# Refining a nanobody against a DUF5655 domain-containing protein

The target is a DUF5655 domain-containing protein from Sphaerochaeta.

Target sequence: MEADDFFSGYPQAKNLFEEIMYKISYLGAIRLEISKSQISLIGQSTFAYFWIPSRYLKGKSVAPLVLSIPLSYHDETVPWKEVTKIQEHWFMHHLEIWEKTSFTNSVLSVLATAFTGGKPIEK

Starting nanobody, numbered sequentially rather than by an antibody scheme: QVQLVESGGGLVQPGGSLRLSCAASGFTSSVAAMGWFRQDPGKEREFVAALAWKTGGTAYADSVKGRFTISRDNAKNTLYLQMNNPKPEDTAVYYCARTDFGFFYERVEFYEYWGQGTQVTVSS

The predicted pose of the binder on its target:
């Protein structure tokens, strides 16, 4: 499945996805795995997911796109919509992406952390 | 394609036991979890139990904790629900389901593949 097929009927989500992919291209090589349900971003391992909430949450006012980031800790620098515990010491952080301004410096910093394996960045 | 086929439903006495099976075909490496949901007539499907396919981690609805056990047989691509000490309120159609999302294992709206359902009736 290609990205164009995944975003068929969802042009706003596609534009937001393309914006963030441009902004994080500096991280290094990123491979995409695209399924019916989500786009997985893969560096050394999967570090982020994108999905279209209106495909699942019908009859609700929802964001055009959701960014989900796995981390080994609870991040408190971004106003996440929700943080889901996947397993002990592994937490999926979900951010509603309403517009391009949702991609704050804090969000980009968390994506960089996830790209290195989801461990906290030491000061 | 993906097919999920439940079996093992039927009539059971309170305090007895029943084991549901879900034979899965069309498996791919994208499977994230499988689960059991149940539905009373006129109501929405409710979460019963889920099993994370790669890690073996499990989750249960509060109403079934300690009584029901979810498990799998990887060689047969089969999911099980062991129902011990069933109560009349456990009477429902039970559905096997699969999600390819790596999260939200307890949420019905994120399950993309469903079986036909099997009736479980607990006598009062």

All structures and binding effects described here are inferred by computation, and none has been measured.

## 1. Phe110Leu

The binder is changed by Phe110Leu, and what follows is a large predicted impairment of binding. In the parent sequence, Phe110 of the CDR3 loop rests against the target's Trp51, Tyr56 and Leu57. The mutant cannot be placed reliably on the target, so its contacts are unknown. Leucine remains hydrophobic but lacks a flat ring, which this largely aromatic patch may need. Phe110 stays.

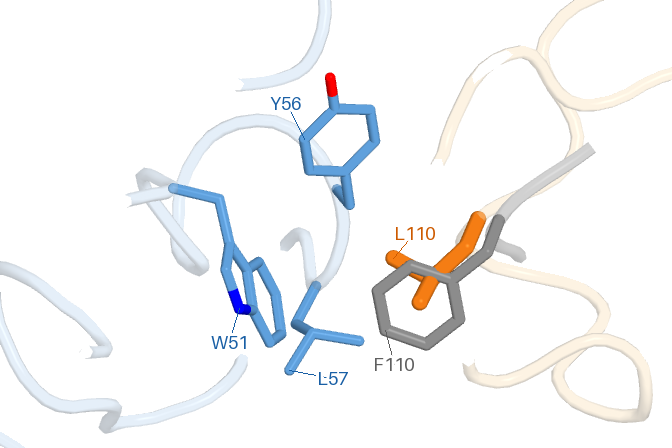
Phe110Leu, with the old side chain in gray, the new one in orange, and target residues Trp51, Tyr56 and Leu57 in blue. Dashes in these pictures mark polar contacts in a single prediction; some don't hold up in repeat predictions, and the text doesn't count them.

## 2. Phe103Leu

The Phe103Leu mutant underperforms the parent sequence in predicted binding. Phe103, also in CDR3, nestles among the target's Tyr49, Trp51, Ser68, Met92 and His94, all on strands. Leucine keeps these neighbours except His94, and the binder's Glu112 stops packing against target Tyr56. The smaller side chain probably fills the site less completely, and the edit is dropped.

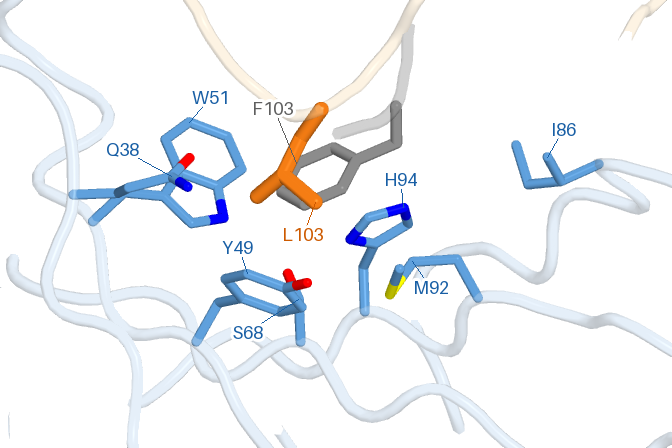
Phe103Leu among target residues including Tyr49, Trp51, Met92 and His94.

## 3. Gly102Ala

Against the parent sequence, the Gly102Ala mutant wins on predicted affinity. Gly102 of CDR3 only grazes the target's Gln38 and Ile86. Alanine packs against target Tyr49 and forms a backbone hydrogen bond to Gln38, while the binder's Glu112 gains a hydrogen bond to target Ser37. The methyl group adds packing surface and may also steady the loop, since alanine permits fewer backbone conformations than glycine. This mutant becomes the parent sequence.

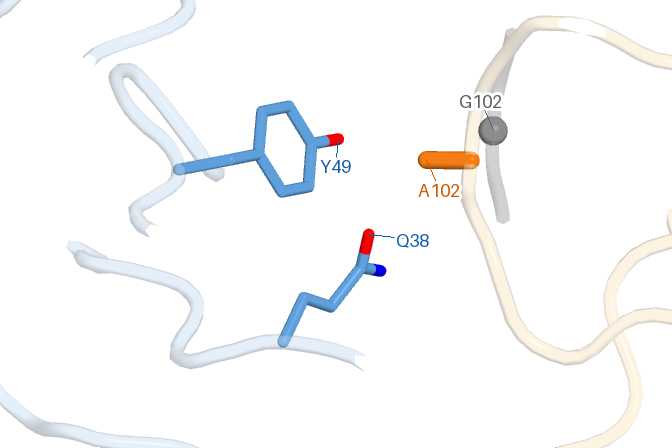
Gly102Ala beside target residues Gln38 and Tyr49.

## 4. Phe101Ile

Phe101Ile appears, in the prediction, to impair binding to the target. Phe101 of CDR3 lies against the target's Ser37, Trp51 and Tyr56, and isoleucine gives up the Trp51 contact. Because isoleucine branches next to the backbone, it may be poorly shaped to reach the indole ring. The edit is not kept.

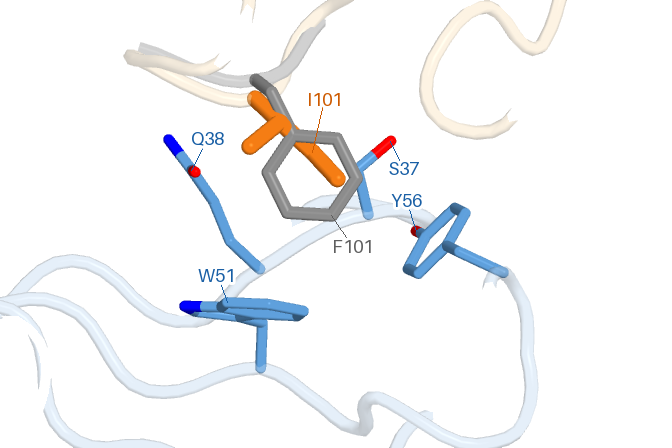
Phe101Ile with target residues Ser37, Gln38, Trp51 and Tyr56.

## 5. Ser30Thr and Ala102Ser

Together, Ser30Thr and Ala102Ser are predicted to strengthen binding. In CDR1, Ser30 merely brushes the target's Ser35, whereas threonine, with its extra methyl group, packs against it. In CDR3, Ser102 keeps alanine's packing with target Tyr49 and its backbone hydrogen bond to target Gln38, and now bonds to Gln38 through its hydroxyl as well. Either edit could account for the gain, and their shares cannot be separated. Both enter the parent sequence.

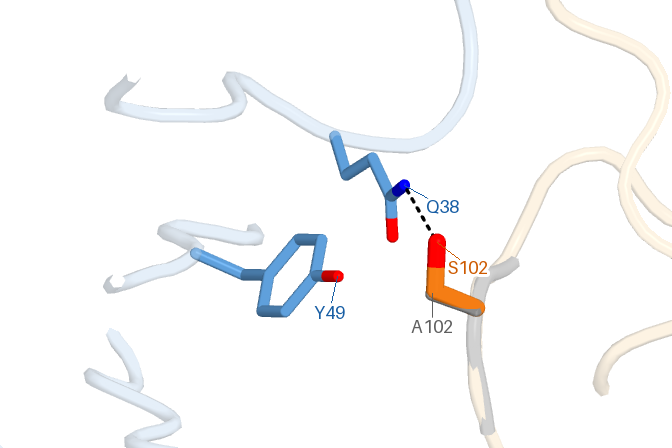
Ala102Ser next to target residues Gln38 and Tyr49.

## 6. Phe110Tyr

Phe110Tyr is expected to leave the binder about as tight as the parent sequence. Tyrosine preserves the packing with the target's Trp51 and Tyr56 but no longer meets Leu57. This suggests that a ring against the aromatic residues matters more than the Leu57 contact, and that the hydroxyl brings no net benefit. The parent sequence keeps Phe110.

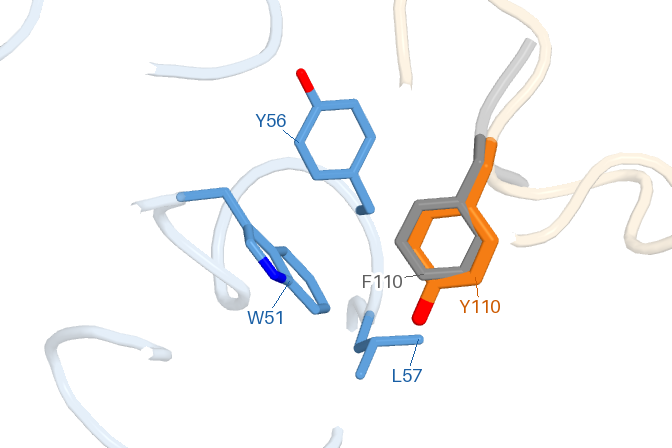
Phe110Tyr with target residues Trp51, Tyr56 and Leu57.

## 7. Phe103Ile

The binder receives Phe103Ile, and a severe loss of predicted binding follows. Isoleucine still touches the target's Tyr49, Trp51 and Ser68 but loses Met92 and His94. Packing also disappears between binder Thr30 and target Ser35, and between binder Glu112 and target Tyr56. A poor fit at position 103 thus seems to disturb how the rest of the binder sits. The edit is discarded.

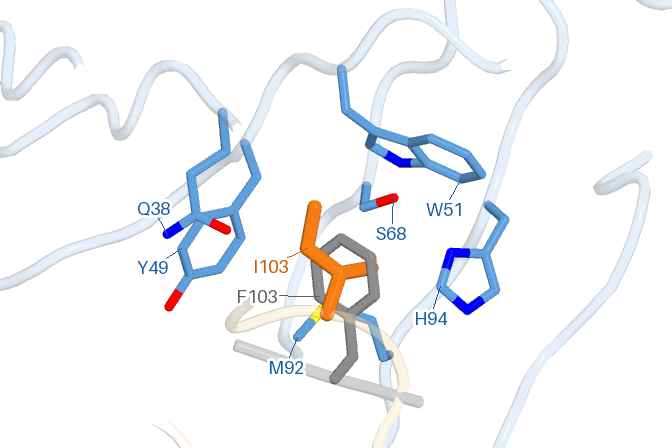
Phe103Ile among target residues including Tyr49, Trp51, Ser68, Met92 and His94.

## 8. Phe101Trp

In computed binding, the Phe101Trp mutant falls far short of the parent sequence. Phenylalanine fits against the target's Ser37, Trp51 and Tyr56, but with tryptophan no dependable bound arrangement emerges. The larger fused rings may overcrowd the site, though there are no new contacts to check this against. The parent sequence is unchanged.

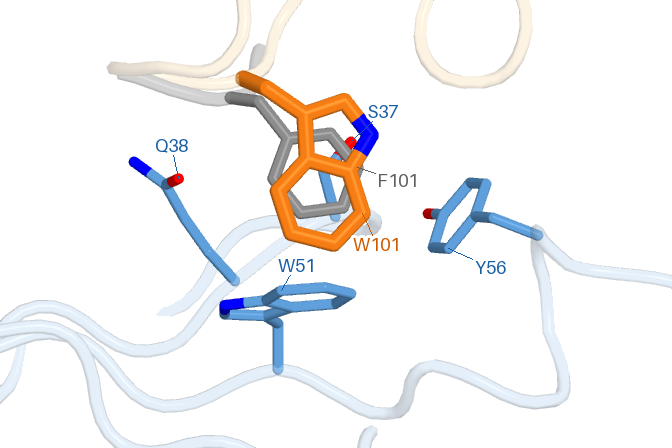
Phe101Trp near target residues Ser37, Gln38, Trp51 and Tyr56.

## 9. Asp100Gln and Glu112Val

Against the parent sequence, the mutant carrying Asp100Gln and Glu112Val loses heavily on predicted affinity. Both positions lie in CDR3. The backbone of Asp100 hydrogen-bonds to the target's Gln38, while Glu112 both hydrogen-bonds to and packs against the target's Ser37 and Tyr56. The mutant's placement is too uncertain to assign contacts. Valine cannot reproduce a carboxylate's hydrogen bonds, and glutamine might alter the loop's shape, but neither edit can be blamed individually. Neither is carried forward.

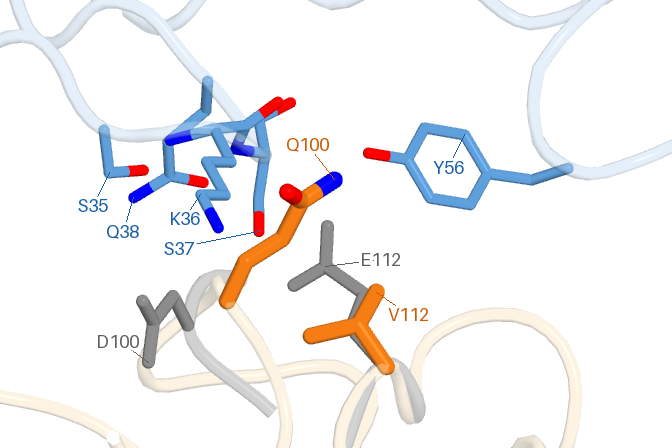
Asp100Gln and Glu112Val, laid onto the earlier design's pose, with target residues Ser35, Lys36, Ser37, Gln38 and Tyr56.

## 10. Phe101His and Arg107His

Phe101His combined with Arg107His appears to impair modelled binding greatly. His101 retains phenylalanine's contacts with the target's Ser37, Trp51 and Tyr56. Further along CDR3, Arg107 forms a salt bridge with target Glu82, whereas the shorter, mostly neutral His107 finds no lasting partner. The lost salt bridge is a plausible cause, but a more polar ring at position 101 could also be costly. Both edits are set aside.

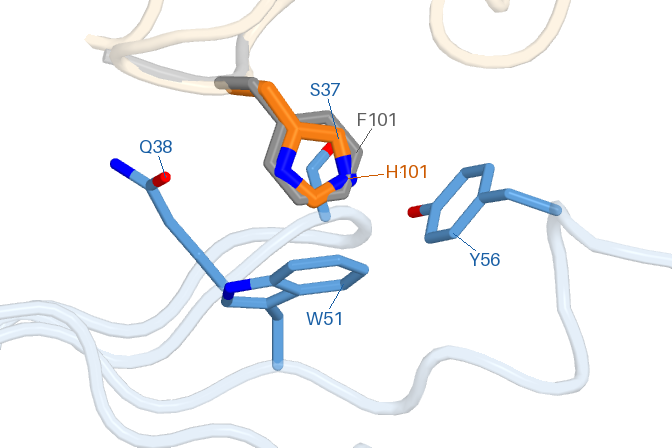
Phe101His with target residues Ser37, Gln38, Trp51 and Tyr56.

## 11. Asp100Arg and Phe110Tyr

What Asp100Arg and Phe110Tyr do to predicted binding is weaken it sharply. In the parent sequence, Asp100 bonds through its backbone to target Gln38, and Phe110 covers target Trp51, Tyr56 and Leu57. The mutant yields no trustworthy complex. Since Phe110Tyr alone is roughly neutral in the same parent sequence, suspicion falls on Asp100Arg, by itself or in combination. Its greater length and reversed charge may unsettle the loop. The pair is dropped.

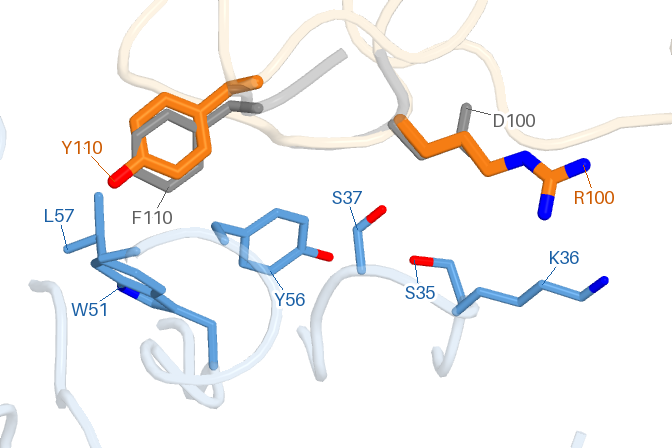
Asp100Arg and Phe110Tyr with target residues Ser35, Lys36, Ser37, Trp51, Tyr56 and Leu57.

## 12. Phe101Leu

Phe101Leu is predicted to make a tighter binder than the parent sequence. Leucine holds on to the target's Trp51 and Tyr56 and lets go of Ser37. No contact is gained, so the contacts alone do not explain the improvement. Leucine branches further from the backbone than isoleucine, which may let it meet both target rings while fitting more easily than phenylalanine. Leu101 joins the parent sequence.

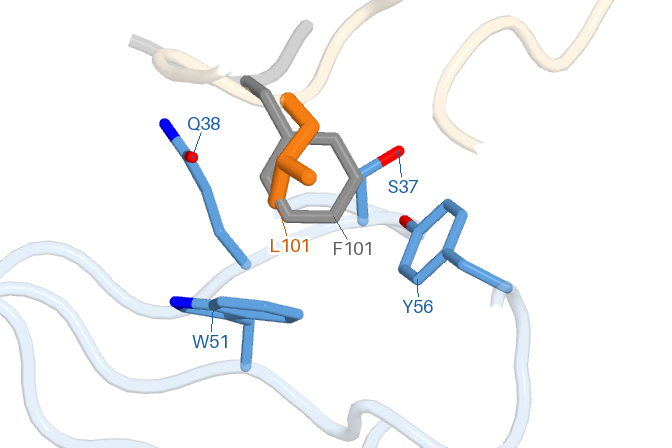
Phe101Leu beside target residues Ser37, Gln38, Trp51 and Tyr56.

## 13. Phe103Tyr

The binder is changed by Phe103Tyr, and the computed consequence is much weaker binding. Tyrosine keeps the packing with the target's Tyr49, Trp51, Met92 and His94, loses Ser68, and adds hydrogen bonds to Gln38 and Trp51. New hydrogen bonds need not be a net gain: here they may fail to repay the cost of stripping water from the hydroxyl or shifting the ring to accommodate it. Phe103 stays.

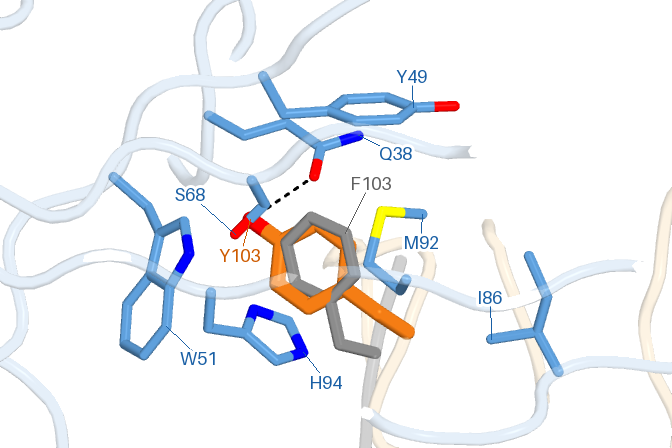
Phe103Tyr among target residues including Gln38, Tyr49, Trp51 and Ser68.

## 14. Phe110Ile

The Phe110Ile mutant trails the parent sequence in predicted binding. Where phenylalanine spans the target's Trp51, Tyr56 and Leu57, isoleucine reaches only Tyr56. Taken with the leucine and tyrosine mutants at this position, the result suggests that the patch calls for a broad aromatic face. The edit is not retained.

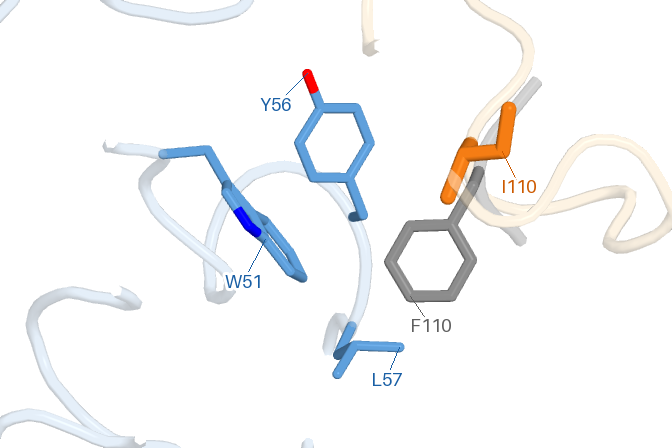
Phe110Ile with target residues Trp51, Tyr56 and Leu57.

## 15. Leu101Tyr

Against the parent sequence, the Leu101Tyr mutant loses by a wide margin on predicted affinity. Tyrosine keeps leucine's contact with target Trp51 but trades Tyr56 for Ser37. Binder Phe103 also loses target Ser68, and binder Phe110 loses target Leu57. A new salt bridge between binder Lys54 and target Glu33 does not compensate. As with tryptophan, the side chain may be too large for this position, displacing its neighbours. Leu101 stays.

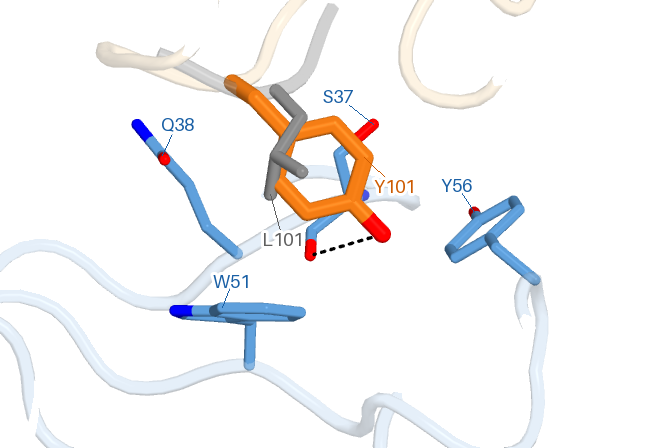
Leu101Tyr near target residues Ser37, Gln38, Trp51 and Tyr56.

## The resulting design

The best design is mutant 12, which differs from the starting nanobody by Ser30Thr, Phe101Leu and Gly102Ser and is predicted to bind far better.

Final sequence: QVQLVESGGGLVQPGGSLRLSCAASGFTSTVAAMGWFRQDPGKEREFVAALAWKTGGTAYADSVKGRFTISRDNAKNTLYLQMNNPKPEDTAVYYCARTDLSFFYERVEFYEYWGQGTQVTVSS

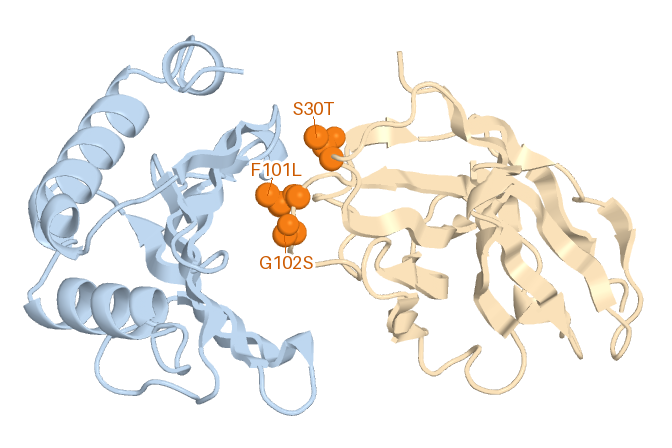
The whole final complex, with the target in pale blue, the binder in pale orange, and the side chains changed by Ser30Thr, Phe101Leu and Gly102Ser as orange spheres.

## What this target wants from a binder

The predictions favor an interface carried by CDR3, with binder residues 101, 103, 104 and 110 gathered around the target's Trp51. Position 103 does best with phenylalanine, and position 110 accepts phenylalanine or tyrosine. Position 101 prefers leucine, a medium-sized hydrophobic residue that meets both Trp51 and Tyr56 of the target. Phe104 lies against target Trp51 and His94, but no mutant tests it.

Around this core, the predictions favor a small residue at 102 that packs against target Tyr49 and hydrogen-bonds to target Gln38. Alanine improves on glycine, and serine paired with Thr30 in CDR1 does better still. They also favor keeping the binder's Asp100, Arg107 and Glu112, with their polar links to the target, although that evidence comes only from paired edits.

The changes to avoid, on these predictions, are leucine or isoleucine at 103 or 110, tyrosine at 103, isoleucine or rings larger than phenylalanine's at 101, and probably arginine at 100.